Student: The target is a DUF6950 family protein from Enterobacteriaceae: MMDHNAVVQICQDALDNPFKQGTNDCNVVVLKLVDLLTGSNWYSQCRFKTLKGGLKQLKELGVETTFELIQDRLEAVTHPIDGDIWLDPADAHTMCIVISGRLLGVNTEHTEFKLVPKRKDGTYYRIRK

The starting antibody Fv is: VH: EVQLEESGGGLVTPGGSLRLSCAASGYTPELARDSWVRQTPEKRLEWVAFIISSGSKKSYPDTVKGRFTISRDDAKNTLYLQMSSLQSEDTAMYYCTRLNTDPFDYWGRGTTLTVSS VL: QAVVTQESALTTSPGETVTLTCRSSTGAVTDDDLVNWVQEKPDHLFTGLIGADNKRYAGVPVRFSGSLIGGKAALTITGAQTEDEAIYFCALQFTRVEVFGGGTKLTVL

A model of the two together, with the target as the first chain:
Amino acid sequence: MMDHNAVVQICQDALDNPFKQGTNDCNVVVLKLVDLLTGSNWYSQCRFKTLKGGLKQLKELGVETTFELIQDRLEAVTHPIDGDIWLDPADAHTMCIVISGRLLGVNTEHTEFKLVPKRKDGTYYRIRK
Amino acid sequence: EVQLEESGGGLVTPGGSLRLSCAASGYTPELARDSWVRQTPEKRLEWVAFIISSGSKKSYPDTVKGRFTISRDDAKNTLYLQMSSLQSEDTAMYYCTRLNTDPFDYWGRGTTLTVSS
Amino acid sequence: QAVVTQESALTTSPGETVTLTCRSSTGAVTDDDLVNWVQEKPDHLFTGLIGADNKRYAGVPVRFSGSLIGGKAALTITGAQTEDEAIYFCALQFTRVEVFGGGTKLTVL
């Protein structure tokens, strides 16, 4: 396992700043986590400034979702730990990082991140290099 | 800055197999969509495969599905097209392409495949 | 099994504005579609011109622009130059499928 303090810092930065599509949303935060854990620099290469623009960039690259973009580096797990990713079965665009036994999720108003209980549905993934 | 150079083309009899290579210069790992595109003798362009650099997502049109396989060797920064069960209609100039996020759309100079008895 | 259709040939003169079109058999081309434009010059020299959201690829001259006109994708060359004589292909990109048009031979006299 990687640098746990760095994982916590990514999650804390998301919590400390307002939710904003393209700069502080679940796709951006997950890409930062992937970069940390794999040594990539994909976050800086993605231009997710708007939802529509981000979806078009994904389609141009040949994928529909950020999950599909990173999927080759994911391994499904049954016992999630900090730094794992939950994929929402109801919305393929929604991913949440596992941290402190909870999920880094977004409030209903889409104005801030908050920690919410882990879900029994959906699938949890570990990022592998 | 990125240059693409195809190789491995040649003359093959029907039913034969061949692997094309595409050497890429420049920075890797680059987030990109890599593709093989062919130009037929009639000058039509046909997409034949793509792969994204982030993973093993691959796609093929029905005309080559099951016969062609795209792959990458990231350590060598090289894209491959493994072709089998070749038919005369596969005769074409084959190009590799790379579309990155800047964006640039790079094309190689192509390599010729001729399938003939 | 979409078919993408382009003009087979067009002629223009240096300094003129010319528009090439690209239509889909599946319906009108909209801003939700991904359209690419590629130029082929002699000795198999292919250059990508225009990509998603009608964005010019880096290094492409500003005289090339993409747009949507009357349910078709369009490539406009404003102030055509003699070196723009080439074959121009459009492609419609679906998530995992790409279909090229037949190409337009542009002659600049």

Tutor: All structures and outcomes here are computed predictions, not measurements.

Student: Numbering each chain sequentially, what do heavy Leu31 to Val and light Asp53 to Tyr do to binding?

Tutor: The leucine rests against target Trp42 and Leu61, and the aspartate forms a salt bridge with target Lys56. Together the edits weaken predicted binding. No reliable pose emerges, so lost packing and lost charge pairing are only possible causes.

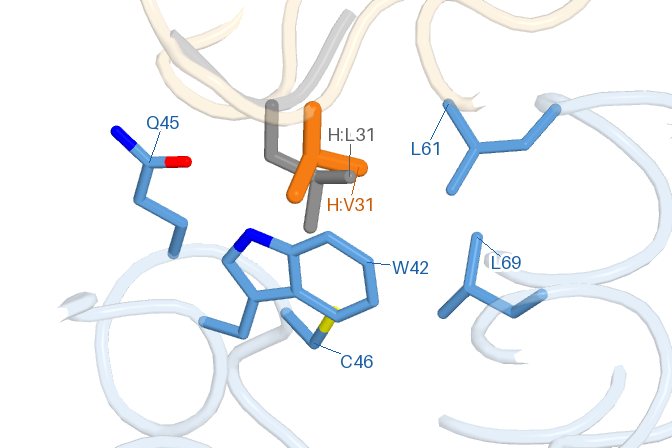
Heavy Leu31 to Val, old side chain gray and new orange, with target residues including Trp42 and Leu61 in blue. These views use one predicted model apiece and draw its polar contacts as dashes; a bond that most other predictions lack is treated as absent in the text.

Student: Would heavy Pro29 to Asn, Leu31 to Ile and Gly55 to Thr make a stronger or weaker candidate?

Tutor: Besides the leucine's packing, the proline grazes target Gln45 and the glycine target Asp72. Weaker, the prediction suggests. The mutant cannot be placed with confidence, leaving the cause open.

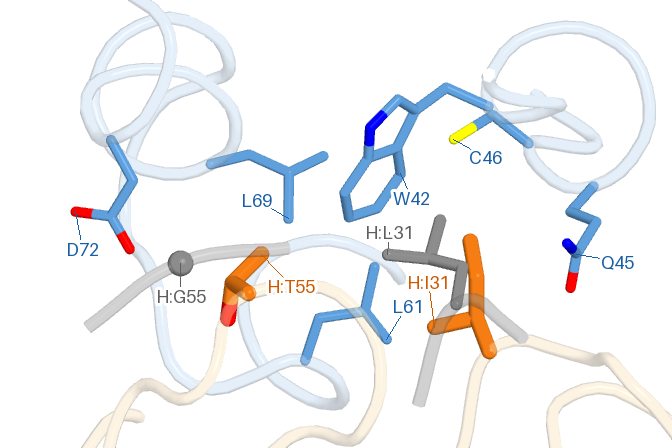
Heavy Leu31 to Ile and Gly55 to Thr, with target Trp42, Leu61 and Asp72.

Student: How would heavy Ser56 to Arg change engagement?

Tutor: The serine hydrogen-bonds to target Asp72. The edit weakens modelled engagement, although arginine forms a salt bridge with that aspartate. Restraining a long, flexible side chain may cost more than the pairing returns.

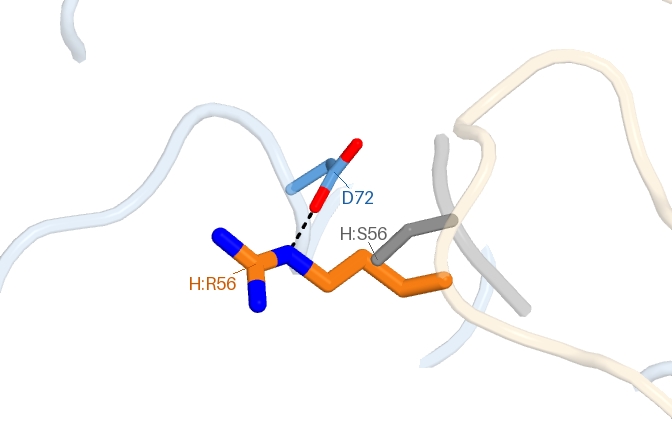
Heavy Ser56 to Arg, with target Asp72.

Student: Should I prioritize heavy Arg33 to Lys with Thr101 to Asn?

Tutor: Both original residues touch target Leu61 and hydrogen-bond to the target backbone, arginine at Glu60 and threonine at Gln45. No; predicted binding falls sharply, with no dependable pose. Those bonds may require precise side-chain reach and shape.

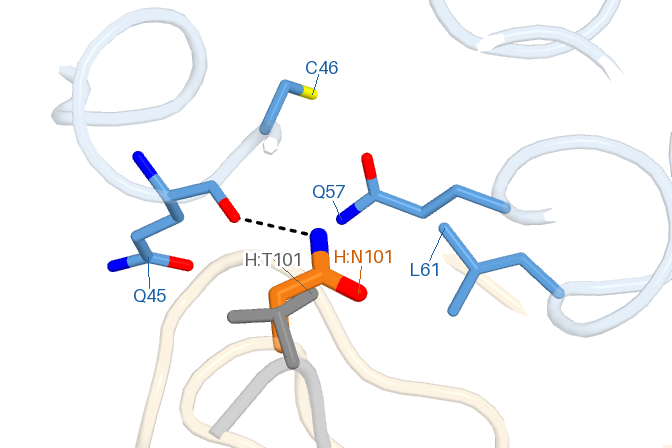
Heavy Thr101 to Asn, with target Gln45 and Leu61.

Student: What do heavy Glu30 to Asp, heavy Ile52 to Pro and light Leu34 to Met do to binding?

Tutor: The glutamate brushes target Gln45, the isoleucine skims target Leu61 through Val63, and the leucine lies against target Lys56 and Lys59. Predicted binding weakens greatly, and the pose is uncertain. Proline might distort CDR-H2, but its effect isn't isolated.

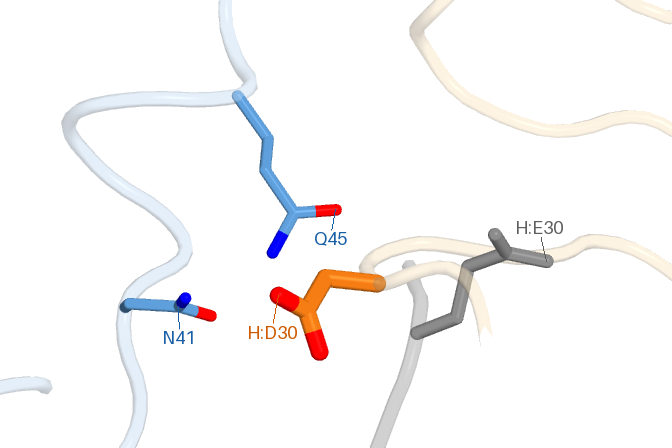
Heavy Glu30 to Asp, laid onto the earlier design's pose, with target Asn41 and Gln45.

Student: Would the heavy Thr101 to Ile mutant be stronger or weaker?

Tutor: This CDR-H3 threonine touches target Gln45 and Leu61 and bonds to the Gln45 backbone. Weaker, the prediction suggests. Isoleucine meets both residues and target Cys46, but lacks a hydroxyl. Extra packing apparently cannot replace the hydrogen bond.

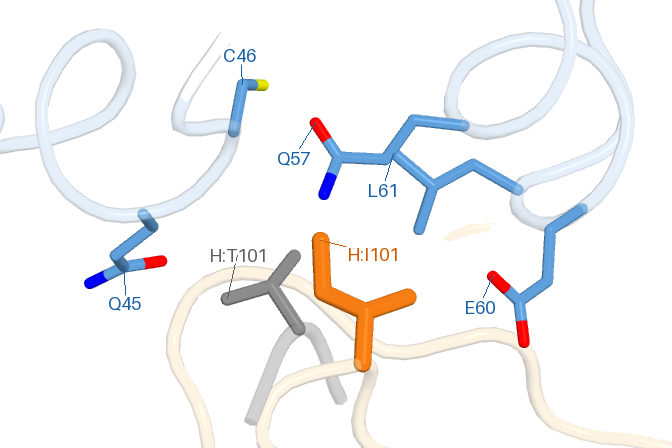
Heavy Thr101 to Ile, with target Gln45, Cys46 and Leu61.

Student: How would heavy Ile52 to Gly with light Thr95 to Leu change engagement?

Tutor: Both originals make glancing contact, isoleucine around target Gly62 and threonine at target Glu64. Modelled engagement is much weaker, with no settled pose. Such faint contacts don't explain the drop, though glycine could loosen its loop.

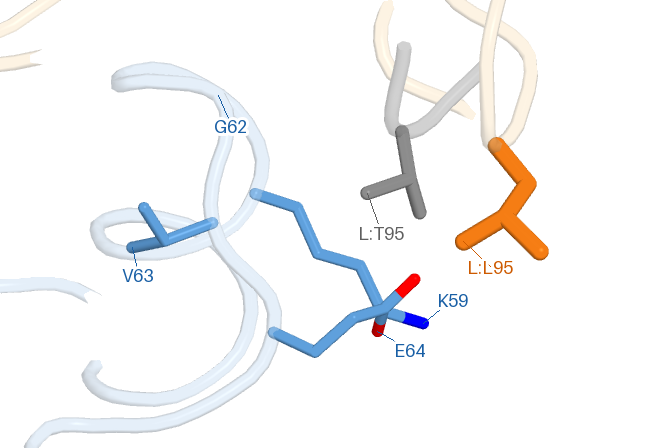
Light Thr95 to Leu, laid onto the earlier design's pose, with target Val63 and Glu64.

Student: Should I prioritize heavy Leu31 to Met, heavy Ser56 to Glu and light Tyr57 to Phe?

Tutor: The leucine meets target Trp42 and Leu61, the serine bonds to target Asp72, and the tyrosine grazes target Glu60. No; predicted binding falls steeply. Without a trustworthy pose, repulsion between the new glutamate and Asp72 is only a guess.

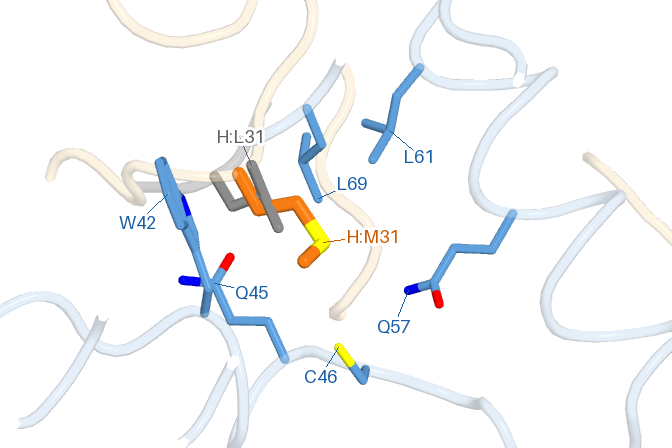
Heavy Leu31 to Met, with target Trp42 and Leu61.

Student: What do heavy Leu31 to Pro and Leu99 to Trp do to binding?

Tutor: Besides packing, Leu31 bonds through its backbone to target Gln45, while Leu99 rests on target Glu60. Predicted binding weakens greatly, leaving the pose unresolved. Proline could bend CDR-H1, or tryptophan could crowd the interface.

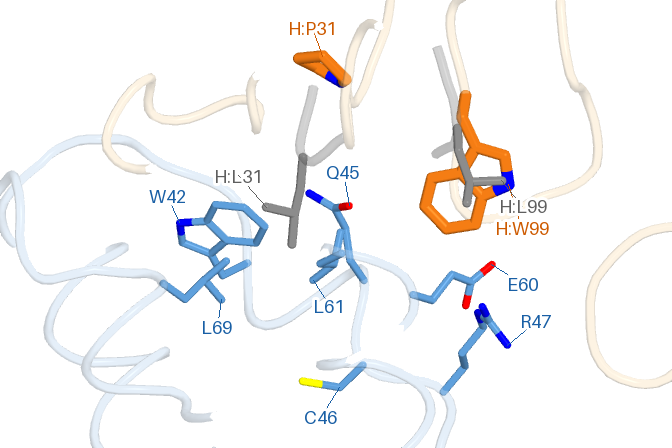
Heavy Leu31 to Pro and Leu99 to Trp, with target Trp42, Gln45 and Glu60.

Student: Would heavy Phe104 to Ala with Asp105 to Tyr be stronger or weaker?

Tutor: Neither CDR-H3 residue touches the target consistently. The mutant is predicted to be stronger and replaces the start as the best design so far. The new residues make no lasting contact either, so the effect may be indirect, through loop shape. Heavy Ser56 switches its bond from target Asp72 to the Glu68 backbone, while heavy Lys57 and light Ala52 each lose a hydrogen bond.

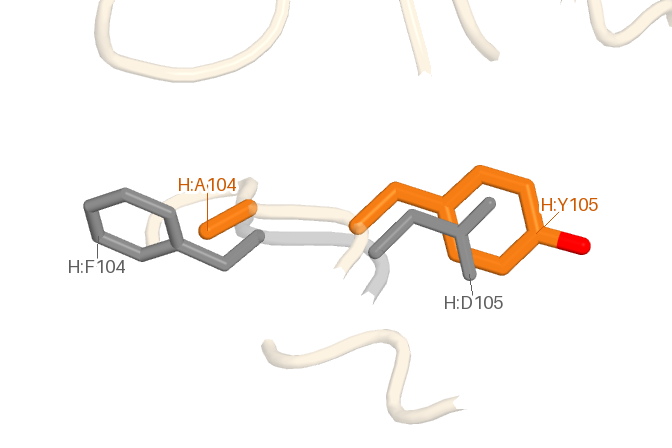
Heavy Phe104 to Ala and Asp105 to Tyr, with no target residue close enough to draw.

Student: From there, how would heavy Gly55 to Thr, heavy Lys57 to Val and light Thr95 to Val change engagement?

Tutor: The glycine skims target Asp72, and the lysine lies against target Val63 and Glu68. Light Thr95 now touches target Val63 and hydrogen-bonds to Glu64. Modelled engagement weakens. The new heavy residues only brush the target, and light Val95 packs without the hydrogen bond. Losing that bond or the lysine's packing could be responsible.

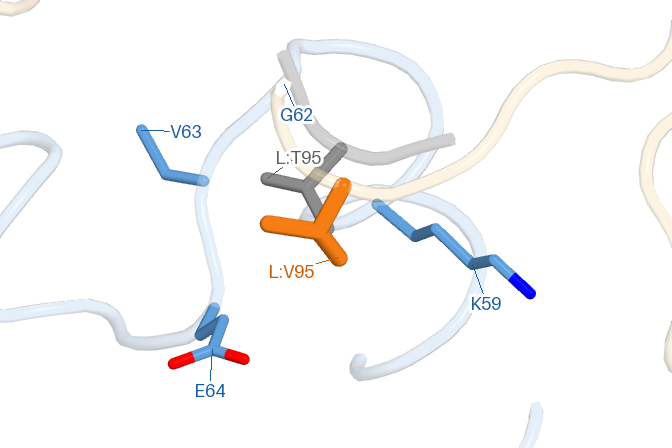
Light Thr95 to Val, with target Val63 and Glu64.

Student: Should I prioritize heavy Gly55 to Thr alone?

Tutor: The glycine hardly reaches target Asp72. Yes; predicted binding rises, making this the best design so far. Threonine settles against target Trp42, plausibly covering aromatic surface that glycine cannot. Heavy Ser56 and Lys57 also regain their bonds to target Asp72 and Gln71. Its companion edits apparently masked the benefit in the previous mutant.

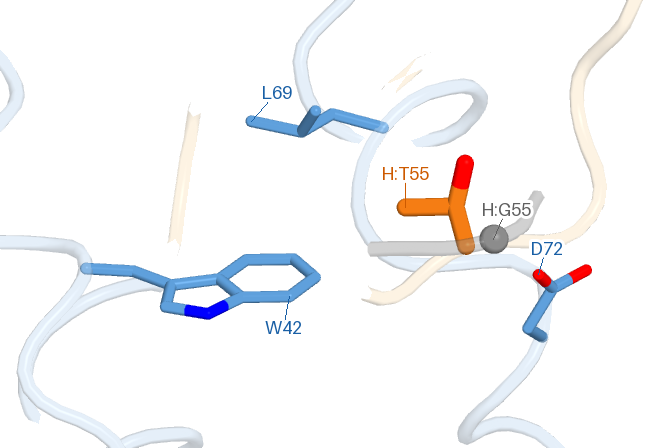
Heavy Gly55 to Thr, with target Trp42, Leu69 and Asp72.

Student: What does light Arg96 to Asn do to binding?

Tutor: This CDR-L3 arginine forms a salt bridge with target Glu68. The edit weakens predicted binding. Asparagine, short and neutral, merely grazes target Gly62. A new salt bridge between heavy Asp102 and target Arg47 seemingly fails to compensate.

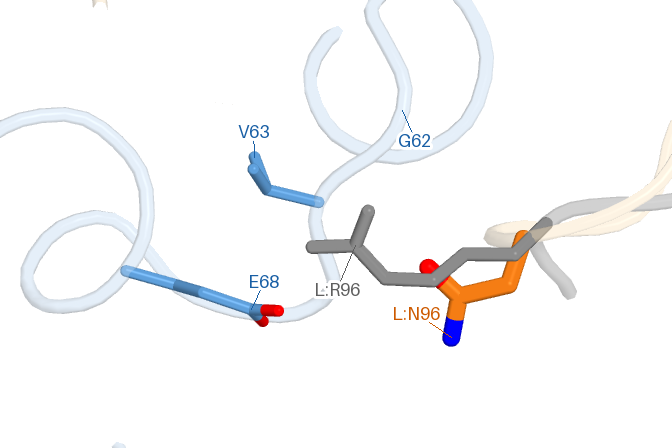
Light Arg96 to Asn, with target Gly62 and Glu68.

Student: Would heavy Ile52 to Leu, light Val29 to Ile and light Thr95 to Val be stronger or weaker?

Tutor: The isoleucine now rests on target Leu61 and Gly62, the valine has no stable target contact, and the threonine brushes target Glu64. Weaker, by prediction. Heavy Leu52 keeps the Leu61 contact, light Ile29 stays clear, and light Val95 packs against target Lys59 and Gly62 through Glu64. However, heavy Glu30 and Arg33 lose hydrogen bonds, which may outweigh the added packing.

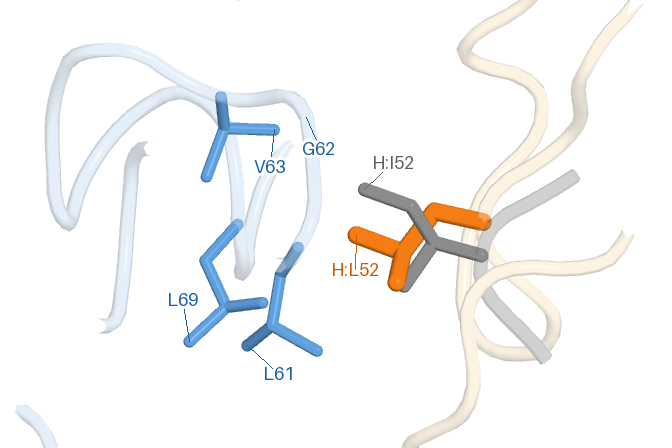
Heavy Ile52 to Leu, with target Leu61 and Gly62.

Student: How would heavy Ile52 to Leu, Ser54 to Gly and Lys57 to Ile change engagement?

Tutor: Alongside the isoleucine's packing, the serine skims target Trp42 and Arg73, and the lysine touches target Glu68 and bonds to Gln71. Modelled engagement strengthens, giving the best design so far. Leucine rests on target Leu61, while the other new residues make faint contact. Elsewhere, heavy Leu31 gains packing with target Leu61, light Thr95 meets target Gly62, and light Gln93 bonds to the target's Glu60 backbone. The interface may seat better overall, but no single edit can take the credit.

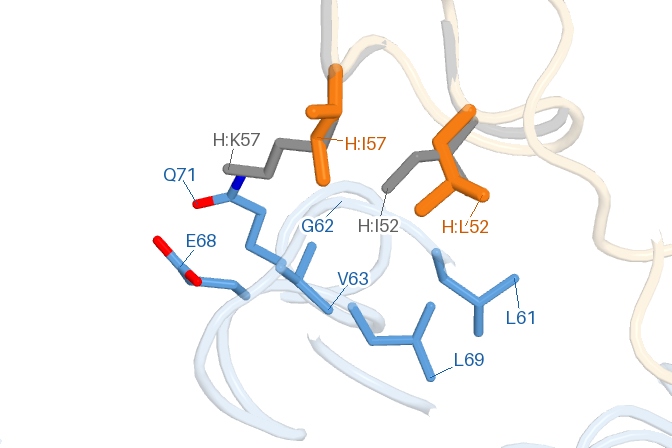
Heavy Ile52 to Leu and Lys57 to Ile, with target Leu61, Glu68 and Gln71.

Student: Should I prioritize heavy Leu31 to Asp with Leu52 to Tyr?

Tutor: Both leucines lie against target Leu61, and Leu31 also meets target Trp42. No; predicted binding falls sharply, with no reliable pose. A charge probably suits this hydrophobic patch poorly, and tyrosine may be too large.

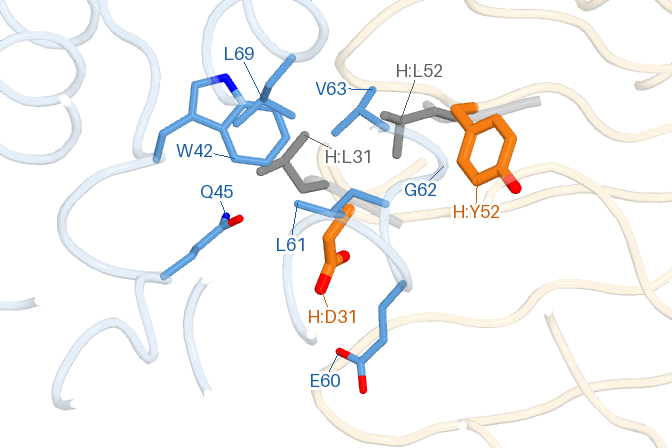
Heavy Leu31 to Asp and Leu52 to Tyr, with target Trp42 and Leu61.

Student: What do heavy Glu30 to Leu, heavy Leu99 to Phe and light Thr95 to Ile do to binding?

Tutor: The glutamate grazes target Gln45 and the leucine touches target Glu60. The threonine lies along target Gly62 through Glu64, hydrogen-bonding to the last. Predicted binding weakens greatly. The heavy positions keep their contacts, but light Ile95 packs against target Lys59 and Glu64 without the bond. The missing hydroxyl may contribute, as may phenylalanine's bulk.

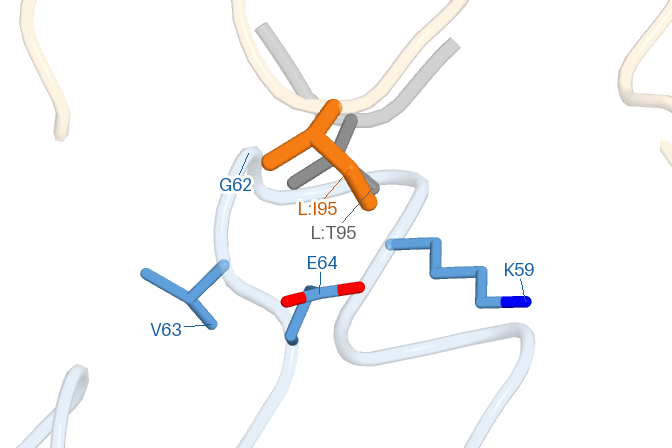
Light Thr95 to Ile, with target Lys59, Val63 and Glu64.

Student: Which design is best overall?

Tutor: The one carrying heavy Ile52 to Leu, Ser54 to Gly, Gly55 to Thr, Lys57 to Ile, Phe104 to Ala and Asp105 to Tyr. It is predicted to bind far better than the start, with a confidently modelled interface: VH: EVQLEESGGGLVTPGGSLRLSCAASGYTPELARDSWVRQTPEKRLEWVAFILSGTSIKSYPDTVKGRFTISRDDAKNTLYLQMSSLQSEDTAMYYCTRLNTDPAYYWGRGTTLTVSS VL: QAVVTQESALTTSPGETVTLTCRSSTGAVTDDDLVNWVQEKPDHLFTGLIGADNKRYAGVPVRFSGSLIGGKAALTITGAQTEDEAIYFCALQFTRVEVFGGGTKLTVL

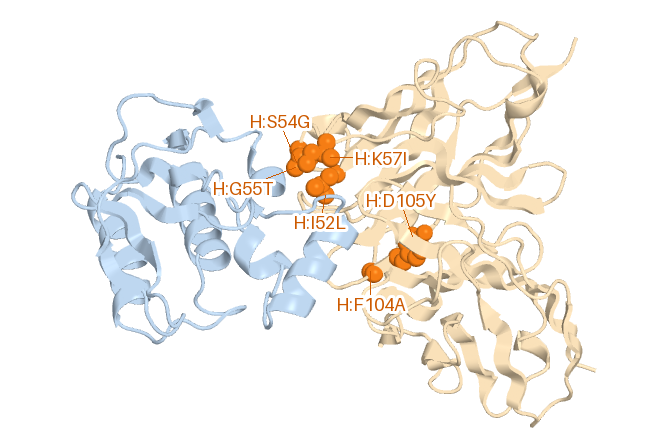
The whole final complex, target pale blue and binder pale orange, with side chains that differ from the start as orange spheres.

Student: What does this target want from a binder?

Tutor: The predictions favor moderately sized side chains covering target Trp42 and Leu61: leucine at heavy 31 and 52, and threonine at heavy 55. Heavy Phe50, heavy Leu99 and light Leu34 add packing nearby.

They also favor small hydroxyl-bearing residues: heavy Ser56 for target Asp72, heavy Thr101 for the target's Gln45 backbone and, less certainly, light Thr95 for target Glu64. The light chain supplies complementary charges, with its Arg96 facing target Glu68, its Asp31 and Asp32 facing target Lys52, and its Asp53 facing target Lys56. Away from the interface, heavy Ala104 and Tyr105 are favored as a pair.

The predictions argue against long charged residues at heavy 56, losing the hydroxyl at heavy 101, and losing the salt bridge at light 96. Replacing heavy Leu31, putting proline, glycine or tyrosine at heavy 52, and placing aromatics at heavy 99 also look unfavorable, though that evidence comes only from combined edits.